The binder covers a largely hydrophobic surface of the universal stress protein from Lignipirellula cremea, formed by a strand near its N-terminus, another near its C-terminus and neighbouring helices and loops, with acidic residues along one side. The starting design is a 64-residue minibinder with two strands and two helices. All structures and binding outcomes here are model predictions, and experiments might show something different.

Target sequence: MPGSAVLSPRLLLSNKMSFTSPDRVLVPVDFSEESIQAVDSALEVVQSPENIWVIHVLGSISSVEPGVVWQVIDDGVRIQHTEEALQQRLADPRYQGLHRHVVVGDPGHCIAEFAAEENMDLIMLPSHGRTGFNRLLLGSVAERVVRLAHCPVLVIRR

Starting binder: QERGQLIFPDGMILYIFPRTPPPREELEGLSPEEIAERILRLNPSARRAARIVARLLRRRAARQ

In silico complex, binder last:
């Protein structure tokens, strides 16, 4: 496997330089327990919750018919409602200071684009999502993020 | 579409950027650790990400 390598802990510890701006870690969330566990994993490794960005991507509403409410208005309400839900799901004091974002669009593209635009050092993805087991057969958001991202992507185990 | 990856002892997988590993000929004869060292030496973003993952592994090992 020329593209794969197994790392030993000793190799990773060989660099001792004091070096950096804080790590910037992006965690996509779909409200599943697995995605929240990925946020908790990120908390284990960062210096502060402020080093964590959480993003949720809402699907677009594409129907435009007579009598249908304006899409901009619908998206604004959907975003606000989802921001409130995310704030509630992450209300525990241990999450104080993390960054929360809700956007509308294609999940894989939005996640990869946000990571590039916001200079993320790492995207952390759970091995399962709310529909992860049922979505494994579809090559879902995780596959697209791995393909599209311009920064490292970690698929974590619980 | 081939993408370079580092496999950690507990099975976590870090997909690196830039995505393409060195050509197979450059990797011939190298151990997995030598391959990882080459990737990490030449790839600052991979190095930073791998340190984050190493911290996670250490924290998980301490919990048992």
């Amino acid at each position: 496997m020329p593209g794969s390598a197994v790392l030993s802990p000793r190799l990773l510890l060989s660099n001792k330089m004091s070096f950096t701006s804080p790590d910037r870690v992006l965690v996509p969330v779909d409200f599943s327990e697995e995605s929240i566990q990925a946020v908790d994993s990120a908390l284990e490794v960062v210096q502060s919750p402020e080093n964590i960005w959480v993003i949720h991507v809402l699907g677009s509403i594409s129907s435009v018919e007579p009598g249908v409410v304006w899409q901009v208005i619908d998206d604004g309400v959907r975003i606000q409602h989802t921001e409130e839900a995310l704030q509630q799901r992450l209300a525990d004091p241990r999450y104080q200071g993390l960054h929360r974002h809700v956007v509308v669009g294609d999940p894989g593209h939005c996640i990869a684009e946000f990571a590039a635009e916001e200079n993320m050092d790492l995207i952390m993805l759970p091995s399962h999502g709310r529909t992860g087991f049922n979505r494994l057969l579809l090559g879902s958001v995780a596959e697209r993020v791995v393909r599209l991202a311009h920064c490292p992507v970690l698929v974590i185990r619980r | 579409q081939e993408r370079g990856q580092l496999i950690f002892p507990d099975g976590m997988i870090l997909y690196i950027f830039p995505r393409t590993p060195p050509p197979r000929e450059e990797l011939e004869g190298l151990s997995p650790e030598e391959i990882a060292e080459r990737i990490l030496r030449l790839n600052p973003s991979a190095r930073r990400a791998a340190r984050i993952v190493a911290r996670l592994l250490r924290r998980r090992a301490a919990r048992q």

Each round alters the running best, initially the starting design. Residues belong to the binder unless identified as the target's.

## Round 1: positions 1 and 48

Glutamate goes in place of Gln1, which grazes target Arg147, and methionine in place of Arg48, which forms salt bridges from the second helix to target Asp23 and Asp121. By the model, the variant is less likely to bind. Glu1 finds no lasting contact, while Met48 rests against target Pro22 and Asp121. Losing the charge pairing is a plausible cost, though the replacements are not tested separately.

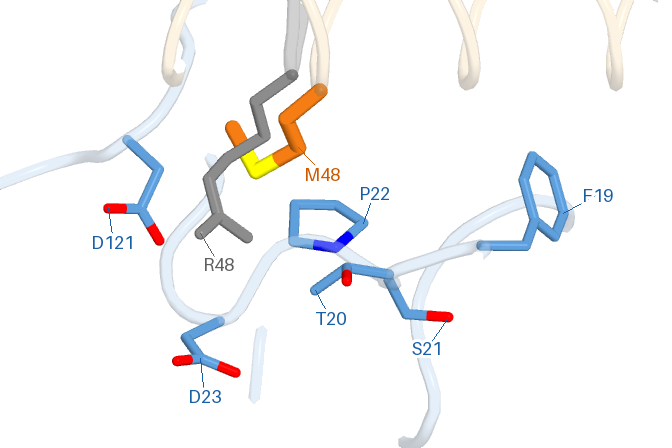
Methionine (orange) in place of Arg48 (gray), with target residues including Pro22, Asp23 and Asp121 in blue. Throughout, dashed lines are the polar contacts of just the one model drawn; the text goes by what most predictions agree on, which may be fewer bonds.

## Round 2: positions 27 and 48

This variant has tyrosine in place of Leu27, a loop residue brushing target Pro2, and tyrosine in place of Arg48, the partner of target Asp23 and Asp121. The model finds it far less likely to bind. Tyr27 lies against target Pro2, and Tyr48 against target Ser21, Pro22 and Asp121. As with methionine, neutral packing seems a poor substitute for a positive charge beside these aspartates.

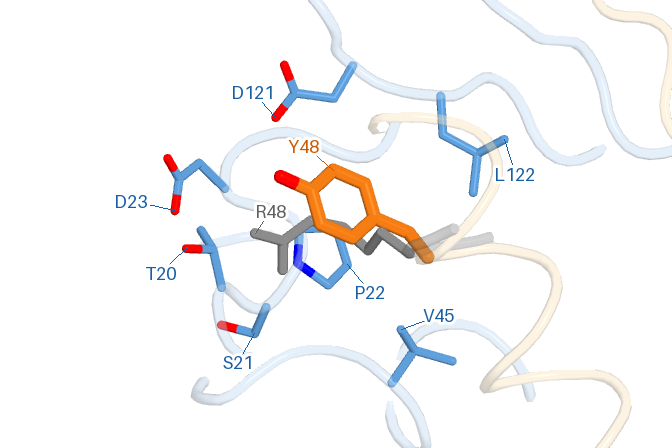
Tyrosine in place of Arg48 near target Ser21, Pro22, Asp23 and Asp121, with the old binder overlaid on the new pose.

## Round 3: positions 12, 36 and 52

The replacements are glutamine in place of Met12, phenylalanine in place of Ala36 and valine in place of Ile52. Met12, on the second strand, touches target Leu154, Ile156 and Arg157. In the helices, Ala36 meets target Leu7, and Ile52 meets target Asp23, Val45 and Leu122. Predicted binding becomes far less likely, and the model cannot place the binder reliably. Crowding at 36 or reduced hydrophobic contact at 12 and 52 could be responsible.

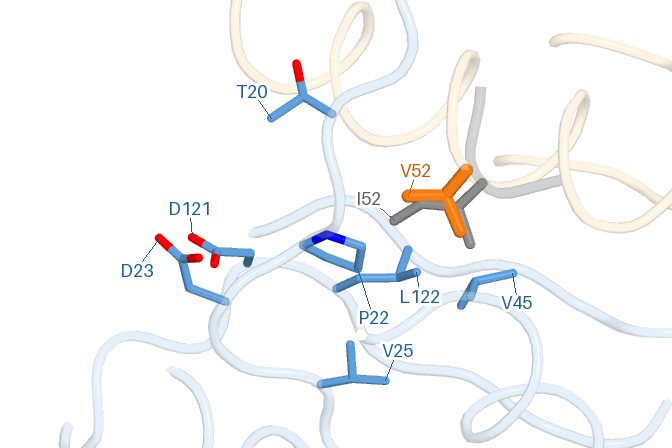
Valine in place of Ile52, with target Asp23, Val45 and Leu122.

## Round 4: positions 7 and 45

Tryptophan in place of Ile7 alters a first-strand residue that touches target Val6 and pairs its backbone with target Ala5 and Leu7. With it comes isoleucine in place of Ser45, beside target Pro152. The pair is less likely to bind, by the model. Ile45 keeps its contact, but Trp7 loses the backbone hydrogen bonds, suggesting that the bulky ring disturbs strand pairing.

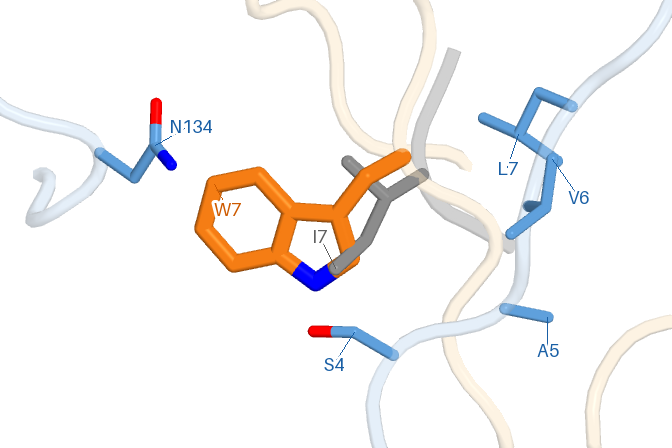
Tryptophan in place of Ile7, with target Ala5, Val6 and Leu7.

## Round 5: positions 6, 17 and 32

Threonine goes in place of Leu6, which contacts target Leu7, threonine in place of Phe17, a loop residue against target His150, and valine in place of Pro32, which skims target Ala5 and Val6. The model rates binding less likely. Thr6 and Val32 have no stable partners, and Thr17 only brushes target Val146 and Ala149. The binder shifts and loses backbone bonds to target Gly3 and Ala5, perhaps because the larger hydrophobic side chains help hold it in position.

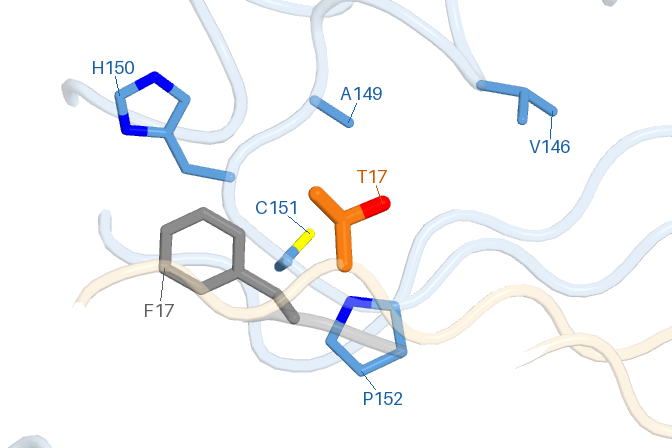
Threonine in place of Phe17, with target Val146, Ala149 and His150.

## Round 6: positions 15, 46 and 53

Histidine goes in place of Tyr15, which lies against target Val146 and Val155 and pairs its backbone with target Val153. The second helix takes methionine in place of both Ala46, lightly touching target Pro152, and Val53, against target Leu154. This design is far less likely to bind, by the model, and has no dependable placement. A smaller, more polar ring may suit the valines poorly, or the methionines may crowd the interface.

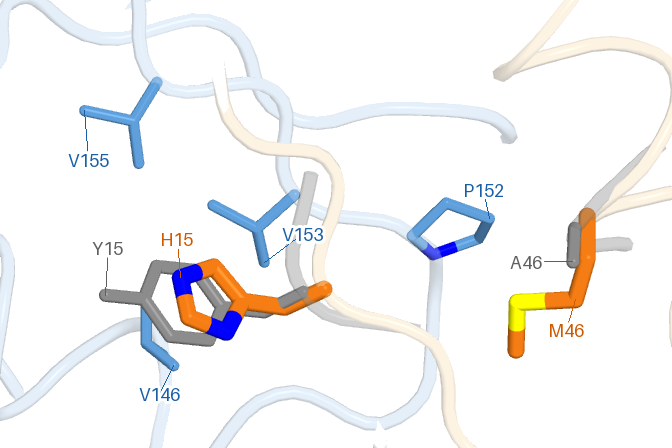
Histidine in place of Tyr15 and methionine in place of Ala46, with target Val146, Pro152, Val153 and Val155.

## Round 7: positions 3 and 10

Two loop residues change, with proline in place of Arg3 and glutamate in place of Asp10. Arg3 hydrogen-bonds to the backbone of target Val146, Ala149 and Cys151, while the backbone of Asp10 bonds to target Arg157. By the model, the variant is more likely to bind, and it becomes the running best. Pro3 still contacts target Val146, and Glu10 only grazes target Arg157. Arg19 now bonds to the backbone of target Val146, and Arg48 to target Ser21. Arg19 may be taking over the role of Arg3, but neither replacement can be credited alone.

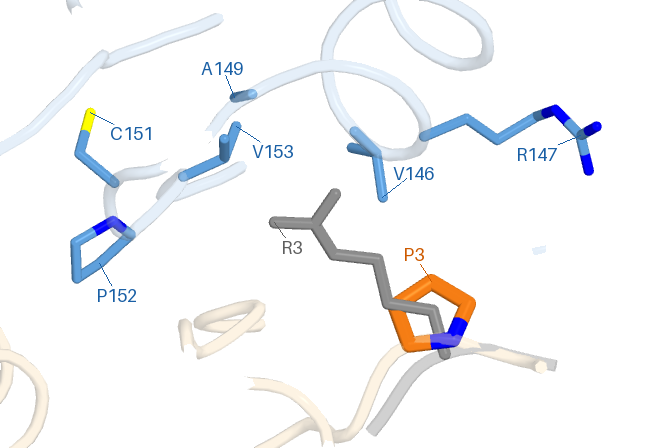
Proline in place of Arg3, with target Val146, Ala149 and Cys151.

## Round 8: positions 12 and 19

Phenylalanine goes in place of Met12, now against target Ile156, and glycine in place of Arg19, which bonds to the backbone of target Val146 and Ala149. The result is less likely to bind than the running best, the model predicts. Phe12 retains target Ile156, but Gly19 holds nothing, and the binder shifts, losing its pairing with target Ala5. Removing the arginine's hydrogen bonds seems the likelier cause.

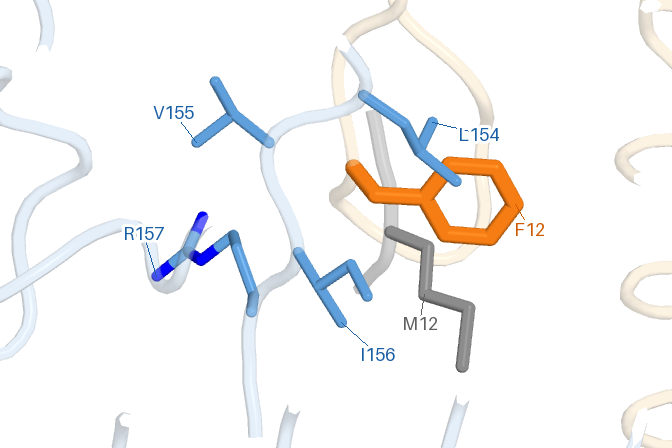
Phenylalanine in place of Met12 near target Leu154 and Ile156, with the old binder overlaid on the new pose.

## Round 9: positions 3 and 49

This round puts aspartate in place of Pro3, against target Val146, and glycine in place of Ala49, against target Pro152. Binding is far less likely in the model. Asp3 has no lasting contact, Gly49 only skims target Asp121, and the shifted binder loses its pairing with target Ala5. A charge probably suits the valine poorly, and glycine may loosen the second helix.

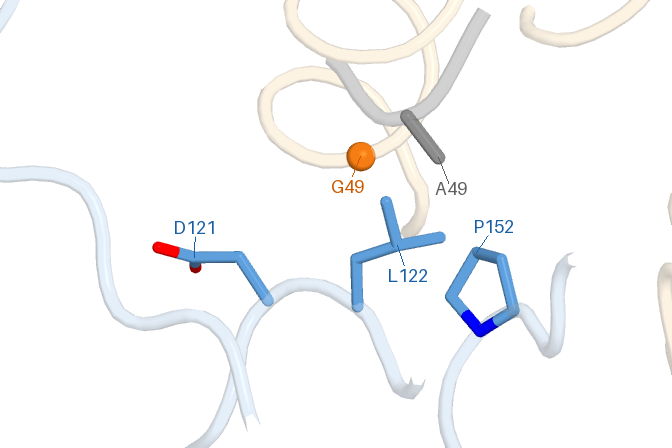
Glycine in place of Ala49, with target Asp121, Leu122 and Pro152.

## Round 10: positions 11, 19 and 37

The variant carries serine in place of Gly11, which grazes target Val155 and Arg157; methionine in place of Arg19, bonded to target Val146 and Ala149; and arginine in place of Glu37, against target Leu11. The model judges it far less likely to bind. Ser11 reaches target Leu136, Arg37 only brushes target Leu11 and Asn15, and Met19 has no stable partner. Methionine's side chain cannot donate hydrogen bonds, which again points tentatively to Arg19.

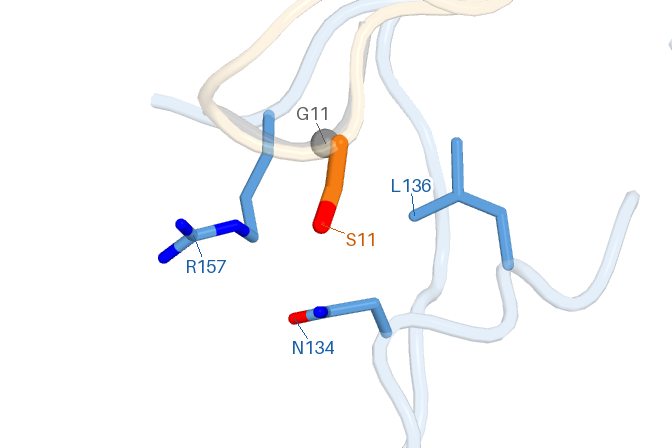
Serine in place of Gly11, with target Asn134, Leu136 and Arg157.

## Round 11: positions 4 and 7

Glutamine goes in place of Gly4, lightly touching target Gly3, and threonine in place of Ile7, paired with target Ala5 and Leu7. By the model, the variant is about as likely to bind, and the running best stands. Gln4 remains peripheral, while Thr7 keeps the backbone bonds and contacts target Val6. Unlike tryptophan, threonine shares isoleucine's compact, beta-branched shape, which probably preserves the strand.

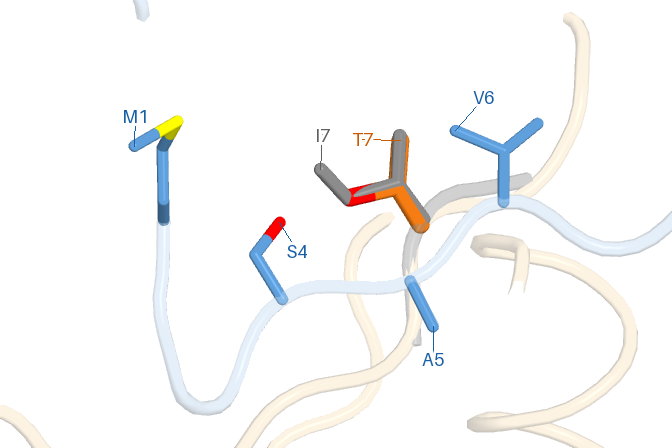
Threonine in place of Ile7, with target Ser4, Ala5 and Val6.

## Round 12: positions 12, 17 and 63

Here phenylalanine stands in place of Met12, against target Ile156; leucine in place of Phe17, against target His150 and Cys151; and alanine in place of Arg63, salt-bridged to target Glu44. The combination is predicted to be far less likely to bind. Phe12 adds target Leu154, but Leu17 keeps only target His150, Ala63 loses the bridge, and Arg19 releases the target backbone. These losses apparently dominate, even though Arg60 now pairs with target Glu44.

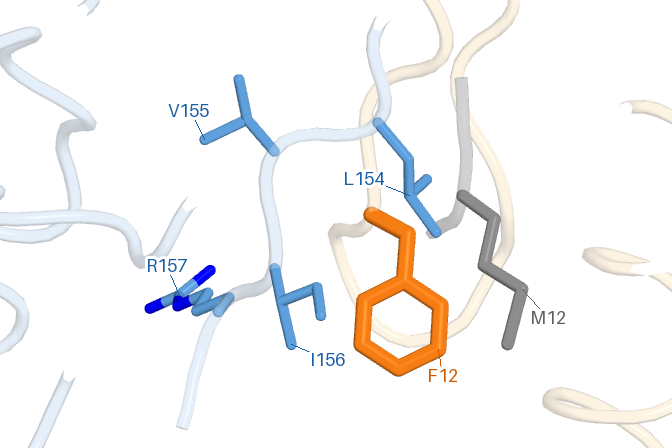
Phenylalanine in place of Met12, with target Leu154, Val155, Ile156 and Arg157.

## Round 13: positions 8, 12 and 49

Leucine goes in place of Phe8, which touches target Leu7 and Leu12; phenylalanine in place of Met12, against target Ile156; and asparagine in place of Ala49, against target Pro152. The model finds this design more likely to bind, so all three replacements enter the running best. Leu8 keeps target Leu7, Phe12 spans target Leu154 and Ile156, and Asn49 stays on target Pro152. Tyr15 gains packing with target Val153, Phe17 reaches target Pro152, and Pro32 forms a backbone bond with target Val6, although Gln5 loses its bond to target Ala5. A closer fit along the target's C-terminal strand may explain the joint gain.

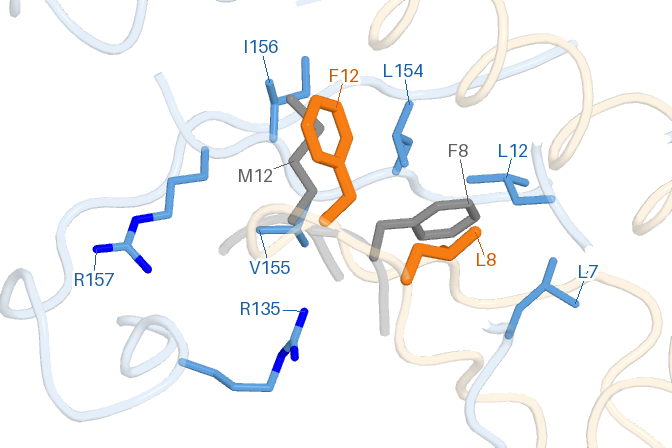
Phenylalanine in place of Met12 and leucine in place of Phe8, with target Leu7, Leu12, Leu154 and Ile156.

## Round 14: positions 14 and 39

The second strand takes phenylalanine in place of Leu14, against target Leu154, and the first helix takes leucine in place of Ile39, which grazes target Ala5. Modelled binding becomes far less likely, and no reliable complex emerges. The ring may be too large for its space, but there are no contacts to confirm this.

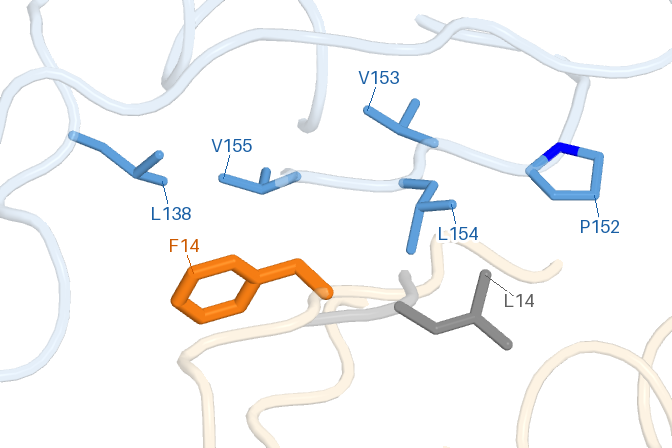
Phenylalanine in place of Leu14 near target Pro152 and Leu154, with the variant overlaid on the earlier design's pose.

## Round 15: positions 20 and 49

Glutamate goes in place of Thr20, a loop residue with no lasting target contact, and alanine returns in place of Asn49, against target Pro152. By the model, this variant is far less likely to bind. Glu20 is also unengaged and Ala49 still touches the proline, so the direct contacts do not explain the drop. The effect may be indirect, since Tyr15, Phe17 and Ile52 lose packing with target Val153, Pro152 and Phe19, respectively.

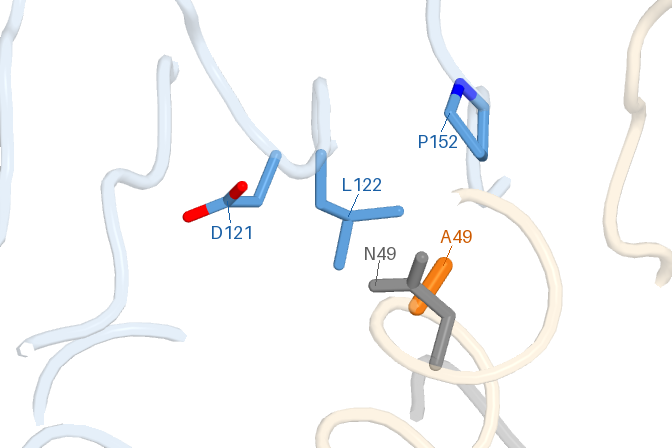
Alanine in place of Asn49, with target Asp121, Leu122 and Pro152.

## Round 16: positions 17, 41 and 63

Leucine goes in place of Phe17, which now covers target His150, Cys151 and Pro152. Alanine goes in place of both Arg41, which has no stable target partner, and Arg63, paired with target Glu44. The model makes binding far less likely and cannot settle on a placement. The replacements at 17 and 63 also occur in round 12, suggesting that the ring, the salt bridge or both matter.

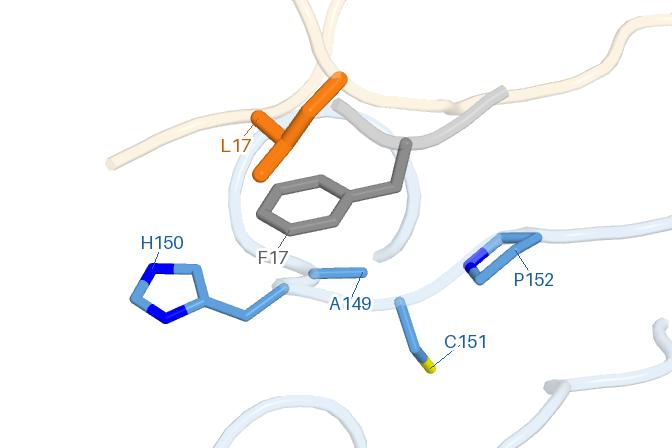
Leucine in place of Phe17 near target His150, Cys151 and Pro152, with the variant overlaid on the earlier design's pose.

## The resulting design

The overall best comes from round 13: QEPGQLILPEGFILYIFPRTPPPREELEGLSPEEIAERILRLNPSARRNARIVARLLRRRAARQ

It carries Pro3 and Glu10 from round 7, together with Leu8, Phe12 and Asn49. By the model, it is far more likely to bind than the starting design, and its interface is predicted with confidence.

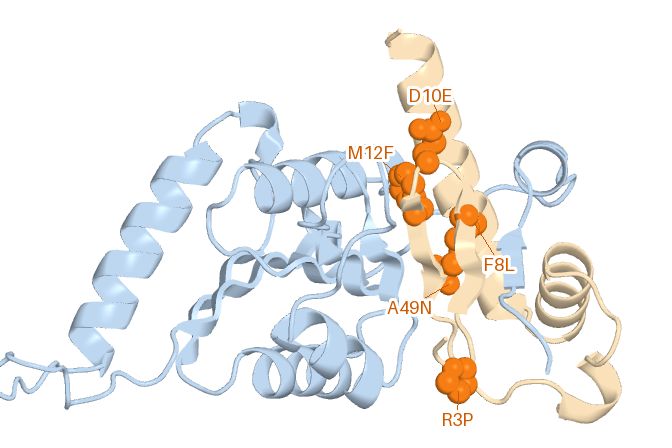
The final complex, with the target in pale blue, the binder in pale orange and side chains that differ from the start as orange spheres.

## What this target wants

The predictions favor backbone pairing with both target strands: position 7 with target Ala5 and Leu7, and positions 13 and 15 with target Val155 and Val153. Beta-branched isoleucine or threonine suits position 7. Hydrophobic side chains surround this pairing, with Phe12, Leu14, Tyr15, Phe17 and Val53 covering the target from His150 to Ile156, and Leu8, Ala36 and Leu40 meeting target Leu7. Asn49 is favored beside target Pro152, for reasons that remain unclear.

At the margins, the predictions favor arginine: at 19 for the backbone of target Val146 and Ala149, at 48 for the target loop around Ser21 and Asp23, and at 63 for target Glu44.

Every round combines replacements, so these preferences are inferences; Phe12, for example, appears in one gain and two losses. With that caution, the predictions argue against removing those arginines, shrinking the rings at 15 and 17, putting aspartate at 3 or glycine at 49, and introducing bulky aromatics at 7, 14 or 36.